Engineering a nanobody against an actinomycete methyltransferase

A tryptophan in a loop is the most distinctive residue of the site considered here, a surface that also presents three arginines and a lysine. It belongs to the target, a class I SAM-dependent methyltransferase from Actinomycetes. The binder is a nanobody (VHH).

Target sequence: MASRTVPERITWAVDQIQVAPGQRILEIGCGRGVAISLICDRLETGLVSGIDRSSTAVEAASALNARHLASGLATLRTVSLEDLQPPGLAFDTVFAVNVNLFWVRPPGQELEKIRRMLAPGGTLHLIYEPPSGDKARSTAETTETALEQAGYAVTTCTATARSGATLLCLTGRPR

Starting nanobody: EVQLVESGGGLVQAGGSLRLSCVASGITDEYDMMAWYRQPPGNERDWVATIWDGNTDYADSVKGRFTVSRDNAKNTLYLQMNSLEPEDTATYYCWDDEDDIWGQGTLVTVSS

Computed backbone of the complex, before any changes:
Amino acid sequence: MASRTVPERITWAVDQIQVAPGQRILEIGCGRGVAISLICDRLETGLVSGIDRSSTAVEAASALNARHLASGLATLRTVSLEDLQPPGLAFDTVFAVNVNLFWVRPPGQELEKIRRMLAPGGTLHLIYEPPSGDKARSTAETTETALEQAGYAVTTCTATARSGATLLCLTGRPR
Amino acid sequence: EVQLVESGGGLVQAGGSLRLSCVASGITDEYDMMAWYRQPPGNERDWVATIWDGNTDYADSVKGRFTVSRDNAKNTLYLQMNSLEPEDTATYYCWDDEDDIWGQGTLVTVSS
Repeated sequence: MASRTVPERITWAVDQIQVAPGQRILEIGCGRGVAISLICDRLETGLVSGIDRSSTAVEAASALNARHLASGLATLRTVSLEDLQPPGLAFDTVFAVNVNLFWVRPPGQELEKIRRMLAPGGTLHLIYEPPSGDKARSTAETTETALEQAGYAVTTCTATARSGATLLCLTGRPR
Repeated sequence: EVQLVESGGGLVQAGGSLRLSCVASGITDEYDMMAWYRQPPGNERDWVATIWDGNTDYADSVKGRFTVSRDNAKNTLYLQMNSLEPEDTATYYCWDDEDDIWGQGTLVTVSS
């Protein structure tokens, strides 16, 4: 088990998505499942699904969240967003932390897939901890443009981590 | 559990080259985002280069001089540093996004 403390970007991300007890939530790139665990502490009747392409990550996430998997509050799958078959049930919230969907190429297919998985009134949150201030600015601009082109209304929020790094959240609401 | 161990640092004259290695003890793949950072003496840690899914990106200060690459068969991340300048003097750290962990660092000293 590699994780001993909760990274600040994860606690901030969970705060940004504003978990309500009855929500259905998807995390893309869930890693070792730290955000899943925090979300499960706030859920009552809802559920959180996590996906990651790394089987090692999902194994760690499954160990960390074993009781939530057993109760059905959480589900975890080794699958990429590209390969994910959209479930029949829509999500109130889809989020990702430091997922590189948008760094090199336009992510239109991914954003459309996410749009189809969102319930009416649902939101997408893309959270980043960019490596520098210049990268924070370019990431925000690139991601905002991609979201707007994919039919999302976009809100951008920033914070400064204790390390001095910029924390960035772009919230997309389908139009 | 993933652990990262950097090596290859040392003393080099300006204009010289070094190749740093970061060995991951654990399973990583080419989709996992990994990066190099450096911390100059008495200064904050600065981003150097990132590699993910066959893509790379670099800080402006090192573009054209440094190359990041990985060998997935050896679970090793490399940083090839050419045309080194005294300003490149720093402890170089490897970082893995999936586990959010850092190596212990390897010191590079570039003499004028």

Residues are numbered sequentially along each chain, not by an antibody scheme. Every structure and binding outcome below is predicted by computation, and none has been measured. Each variant is made from the best design so far, called the reference, and its substitutions are carried forward only if it scores above that reference. The first reference is the starting nanobody, which cannot be placed on the target with confidence.

1. The first variant combines Asp53Gly in CDR2 with Asp99Gly in CDR3, removing two acidic side chains whose partners, if any, are unknown. Predicted binding is reduced. This variant has no reliable placement either, so contacts cannot explain the result. Two glycines may make the loops more flexible, but their separate effects cannot be told apart.

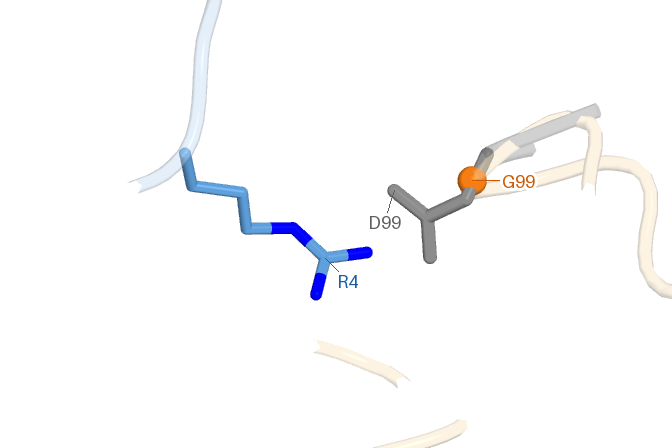
Asp99Gly near target Arg4, with the old binder laid onto the new pose; close-ups show the old side chain in gray, the new one in orange and target residues in blue. These views use one predicted model apiece and draw its polar contacts as dashes; the text goes by what most predictions agree on, which may be fewer bonds.

2. Asp99Tyr puts an aromatic ring in place of the same CDR3 aspartate, which has no assignable contacts. The variant scores above the starting nanobody and becomes the reference. The complex now has a credible arrangement, in which Tyr99 lies against target Arg32. An aromatic ring offers a broad surface to the flat guanidinium group and aliphatic stem of arginine, and this probably helps to seat the loop.

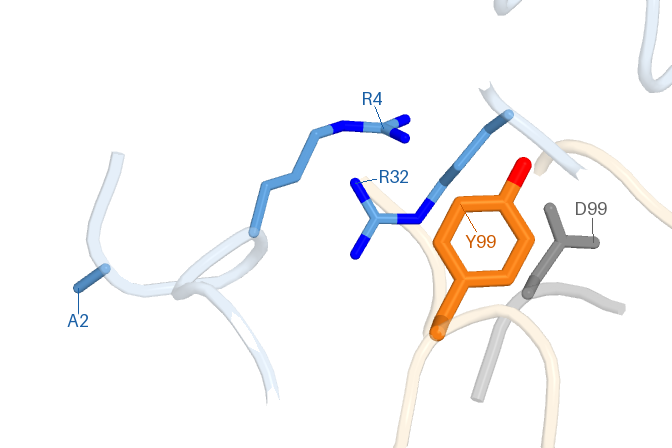
Asp99Tyr with target Ala2, Arg4 and Arg32.

3. In CDR1, Tyr31Trp enlarges a ring that rests against Arg53 and Ser54 in a target loop. The substitution is expected to hurt greatly. The nanobody no longer has a dependable position on the target, so no new contacts can be assigned. The indole may be the wrong size or shape for the space that tyrosine fills.

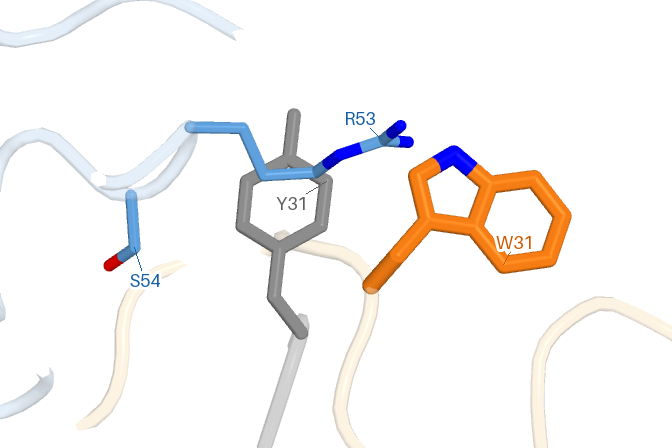
Tyr31Trp beside target Arg53 and Ser54.

4. Asp97Ala cuts a CDR3 side chain down to a methyl group. The aspartate forms a salt bridge and a backbone hydrogen bond with Arg9, in a target helix, and also hydrogen-bonds to target Asn98. The variant is predicted to bind far more weakly, and its placement becomes uncertain. Alanine can supply neither the charge nor the side-chain hydrogen bond, which suggests that the carboxylate anchors CDR3.

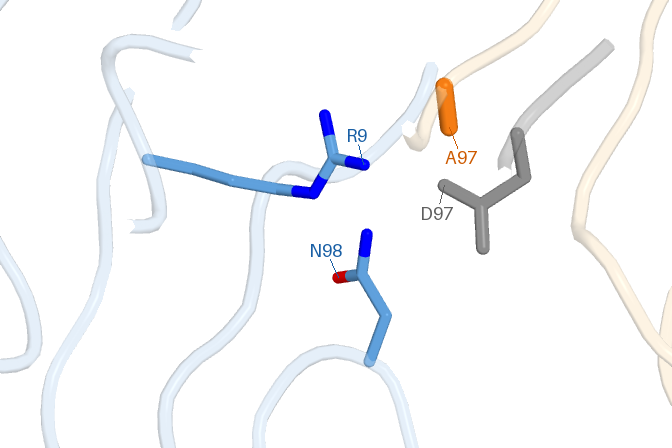
Asp97Ala with target Arg9 and Asn98.

5. Trp52Gln exchanges a bulky CDR2 ring, which contacts target Asn100 and the loop tryptophan, Trp103, for a smaller amide. Predicted binding is improved, and Gln52 joins Tyr99 in the reference. The glutamine still touches Trp103 but no longer reaches Asn100. A lost contact does not itself explain a gain; perhaps the slimmer, more flexible side chain lets CDR2 settle more easily against this target loop.

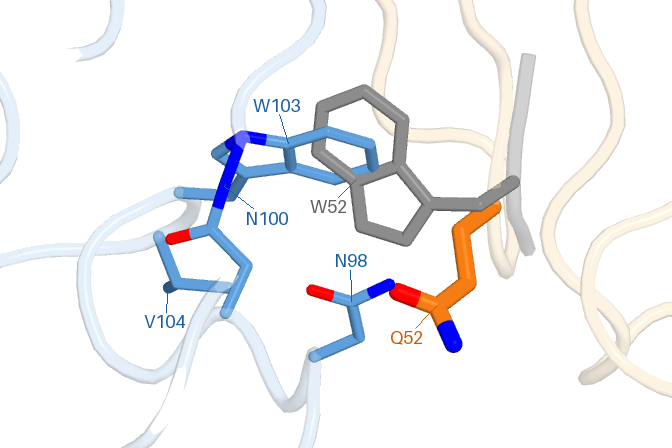
Trp52Gln among target Asn98, Asn100, Trp103 and Val104.

6. Asp53Glu in CDR2 is paired with Asp100Thr in CDR3. In the reference, binder Asp53 forms a salt bridge with target Arg53, and binder Asp100 sits against target Pro7. The variant is predicted to bind more tightly, so both substitutions pass into the reference. Glu53 keeps the salt bridge and Thr100 keeps the proline contact. The longer acid may reach the arginine more comfortably, or a neutral threonine may better suit the nonpolar proline ring, but neither change can be credited alone.

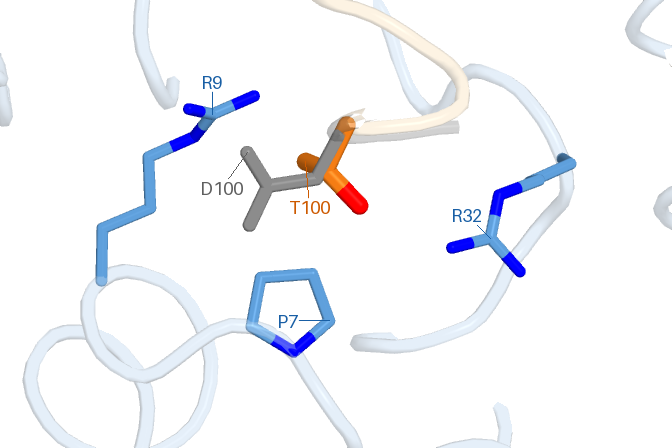
Asp100Thr with target Pro7, Arg9 and Arg32.

7. Tyr31Trp is now made in the updated reference, where the tyrosine still contacts target Arg53 and Ser54. The variant scores far below the reference. This time the complex remains well defined, with tryptophan touching the same two residues, so the contacts do not account for the drop. It may be that the larger ring reaches these partners without fitting them as well.

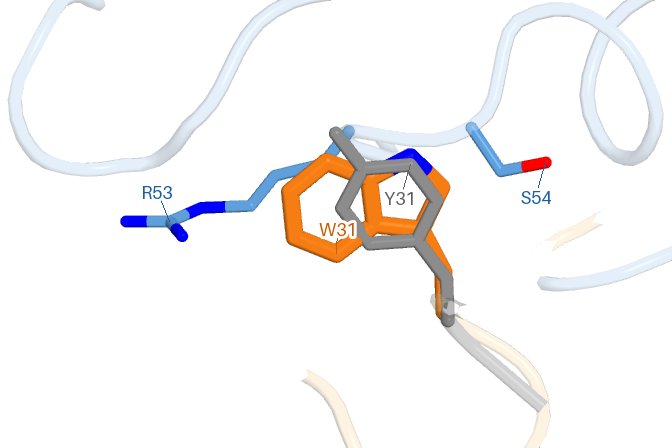
Tyr31Trp with target Arg53 and Ser54.

8. Tyr31Trp is combined with Asp97Glu, altering both the ring that meets target Arg53 and Ser54 and the acid that engages target Arg9 and Asn98. The result is expected to be a much weaker binder. No trustworthy arrangement of the complex emerges. Because Tyr31Trp alone is already very costly, this pair says little about glutamate at position 97.

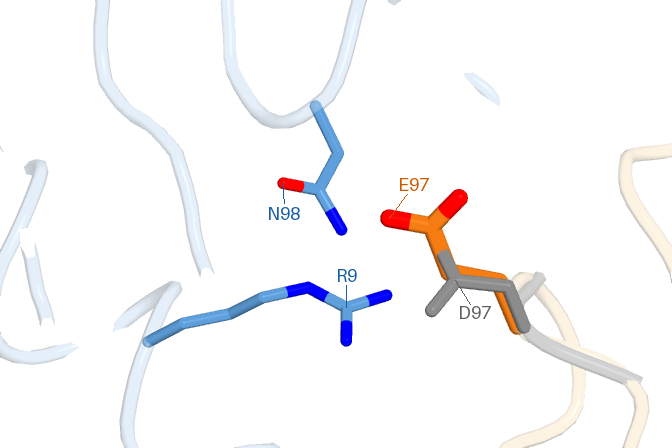
Asp97Glu near target Arg9 and Asn98, with the variant laid onto the earlier design's pose.

9. Tyr31Asn replaces the ring lying against target Arg53 and Ser54 with a short polar amide. Predicted binding is sharply reduced, and the nanobody's position can no longer be established. Asparagine can form hydrogen bonds but offers little packing surface. Together with the tryptophan results, this suggests that the site favors a ring of about tyrosine's size.

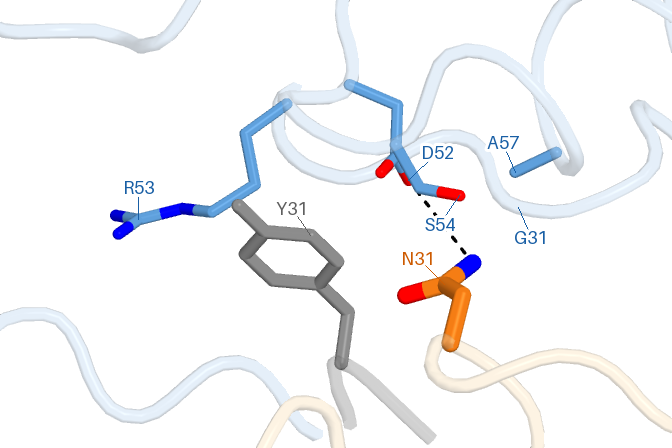
Tyr31Asn with target Gly31, Asp52, Arg53, Ser54 and Ala57.

10. Thr100Glu places a long acidic side chain at the CDR3 position that contacts target Pro7. This substitution is expected to hurt. Glu100 nevertheless keeps the proline contact and adds a salt bridge to target Arg9, while binder Asp29 gains a hydrogen bond to target Thr56. These additions leave the result unexplained. One possibility is that a second acid on Arg9, already paired with binder Asp97, does not repay the cost of shedding its water.

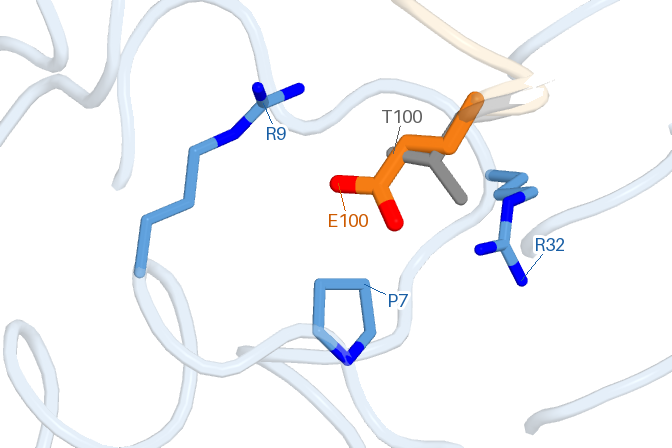
Thr100Glu with target Pro7, Arg9 and Arg32.

11. Asn55Tyr in CDR2 accompanies Thr100Glu. The asparagine rests on target Trp103 and the threonine on target Pro7. The pair scores below the reference. Tyr55 contacts target Val104 instead of Trp103, and binder Gln52 also loses its hold on that tryptophan. Glu100 again touches Pro7 and bridges to Arg9, but here lies close to the like charge of target Glu129. Both the lost packing and the repulsion could contribute, although Thr100Glu is unfavorable alone and the effect of Tyr55 remains unclear.

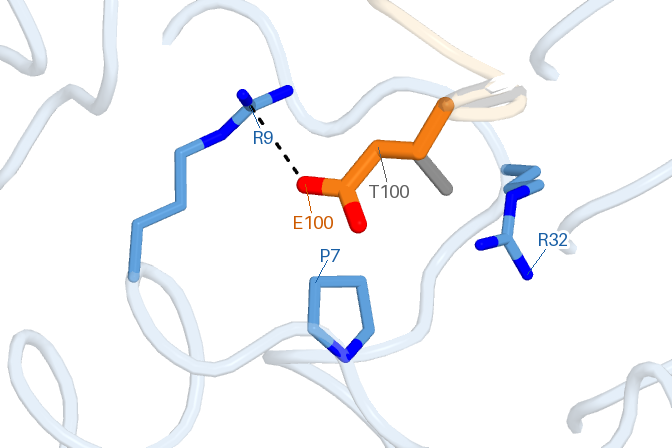
Thr100Glu in the double variant, with target Pro7, Arg9 and Arg32.

12. Tyr99Asp restores the starting residue where the ring lies against target Arg32. The variant is predicted to bind much more weakly. Asp99 only grazes target Ser3, and the neighboring binder residue, Glu98, loses its backbone hydrogen bond to Arg32. An acid might seem a natural partner for arginine, yet this one forms no salt bridge. The ring appears both to provide packing and to hold the adjacent backbone in place.

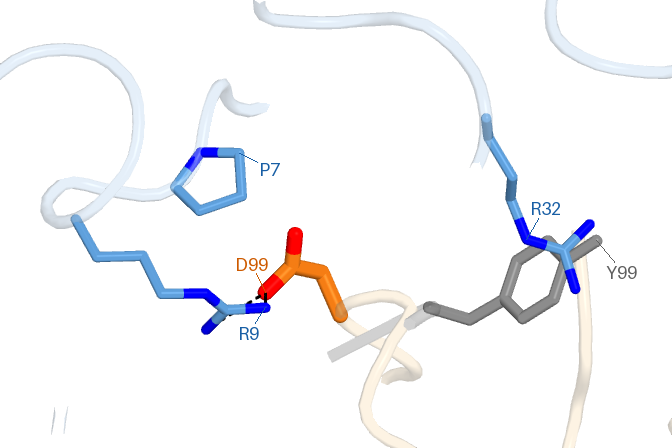
Tyr99Asp with target Pro7, Arg9 and Arg32.

13. Asp97Ile puts a branched hydrocarbon in place of the acid bonded to target Arg9 and Asn98. Predicted binding is greatly reduced. Isoleucine touches both residues and retains the backbone hydrogen bond to Arg9, but the salt bridge and the hydrogen bond to Asn98 disappear, and binder Thr100 loses contact with target Pro7. Nonpolar packing seems a poor replacement for the polar bonds at this position.

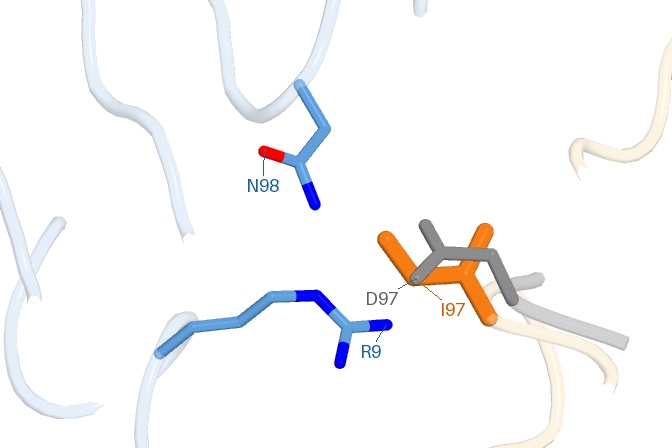
Asp97Ile beside target Arg9 and Asn98.

14. Tyr31Gln offers target Arg53 and Ser54 an amide longer than asparagine in place of the ring they contact. This variant falls far below the reference in predicted binding and has no well-defined placement. Extra reach does not rescue the amide, which supports the inference that tyrosine's flat shape and particular size matter.

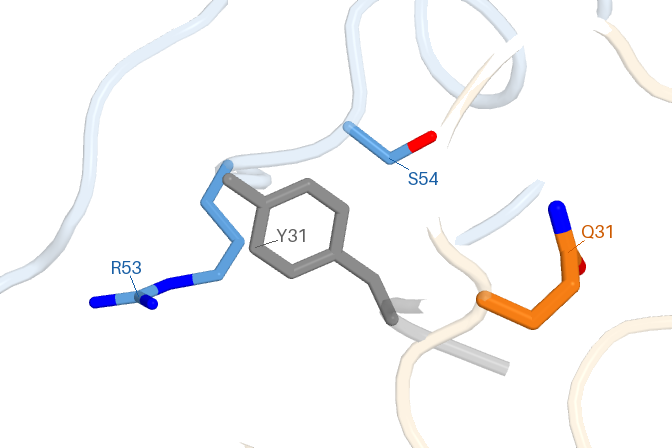
Tyr31Gln with target Arg53 and Ser54.

15. Glu53Asp shortens the acid paired with target Arg53, while Asp97Glu lengthens the acid bonded to target Arg9 and Asn98. Together they are expected to hurt severely. Yet the salt bridges and hydrogen bonds at both positions persist, and Glu97 adds packing against Arg9, so the contacts give no explanation. The extra methylene at position 97 may strain CDR3, but the change at position 53 could share the cost.

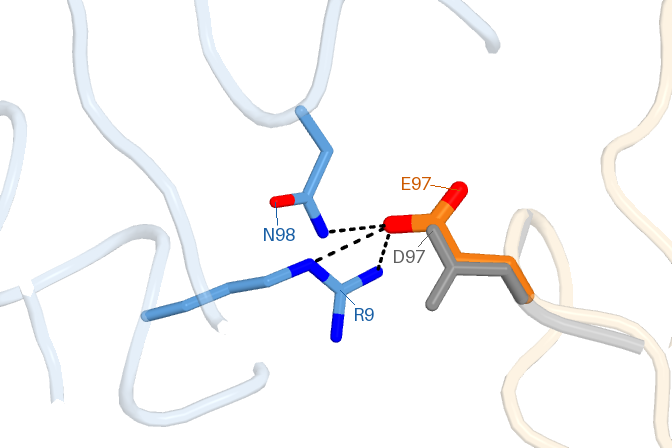
Asp97Glu with target Arg9 and Asn98.

16. Glu98Tyr changes a CDR3 residue that lies against target Gly31 and Arg32. The glutamate forms a salt bridge with Arg32 and hydrogen-bonds to that residue's backbone, while its own backbone also bonds to the arginine. The variant is expected to be a far weaker binder. Tyr98 preserves the packing and its own backbone hydrogen bond, and extends to target Ala57, but both carboxylate interactions are lost. The added surface probably cannot make up for them.

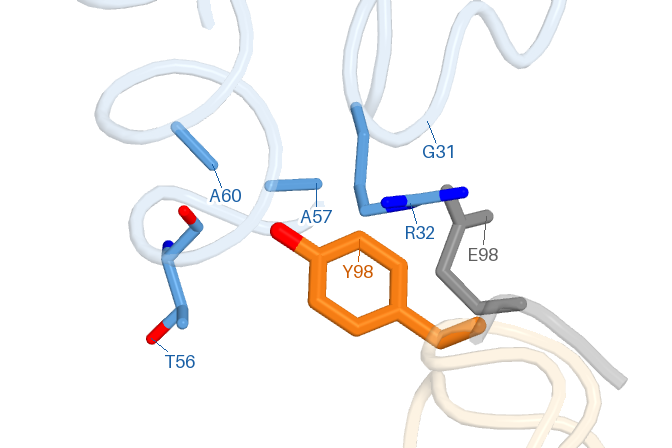
Glu98Tyr among target Gly31, Arg32, Thr56, Ala57 and Ala60.

The best design overall is variant 6, which carries Trp52Gln, Asp53Glu, Asp99Tyr and Asp100Thr. It is predicted to bind far more tightly than the starting nanobody, and its interface is modelled with confidence.

Final nanobody: EVQLVESGGGLVQAGGSLRLSCVASGITDEYDMMAWYRQPPGNERDWVATIQEGNTDYADSVKGRFTVSRDNAKNTLYLQMNSLEPEDTATYYCWDDEYTIWGQGTLVTVSS

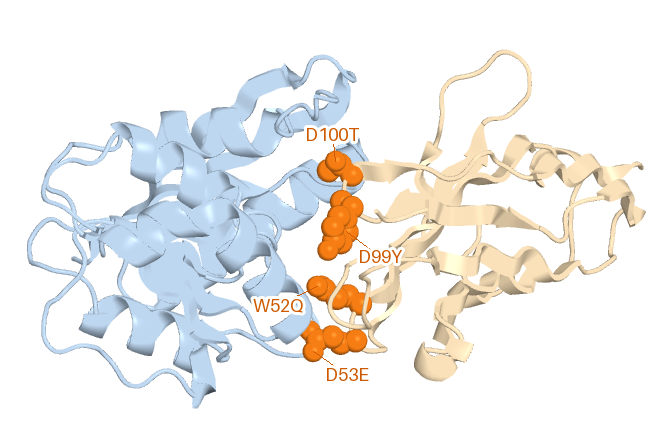
The final complex, with the target in pale blue, the binder in pale orange and the side chains that differ from the start as orange spheres.

The predictions favor a binder that meets this target's arginines with well-placed acids and tyrosine rings. In CDR3, that means aspartate at position 97 for target Arg9 and Asn98, glutamate at 98 and tyrosine at 99 for target Arg32, and a small neutral residue such as threonine at 100 against target Pro7. Target Arg53 is met by tyrosine at binder position 31 and an acid at 53, which is glutamate in the best design. Against target Trp103, glutamine is preferred to tryptophan at position 52, with Asn55 alongside.

Several untested positions complete the modelled interface. Binder Ile27 and Asp29 contact target Thr56 and Ser54 respectively, framework Trp47 lies against target Pro131 and Lys135, and binder Asp57 forms a salt bridge with that lysine. Framework Asp60 sits near target Asp134, a possible source of repulsion.

The predictions argue against replacing Tyr31 with a larger ring or an amide, removing the charge at 97 or 98, and placing an acid at 99 or 100. Lengthening Asp97 is also suspect, although it is never tested alone. Additional contacts are not enough to improve predicted binding here: the size and chemistry of each side chain appear to matter more.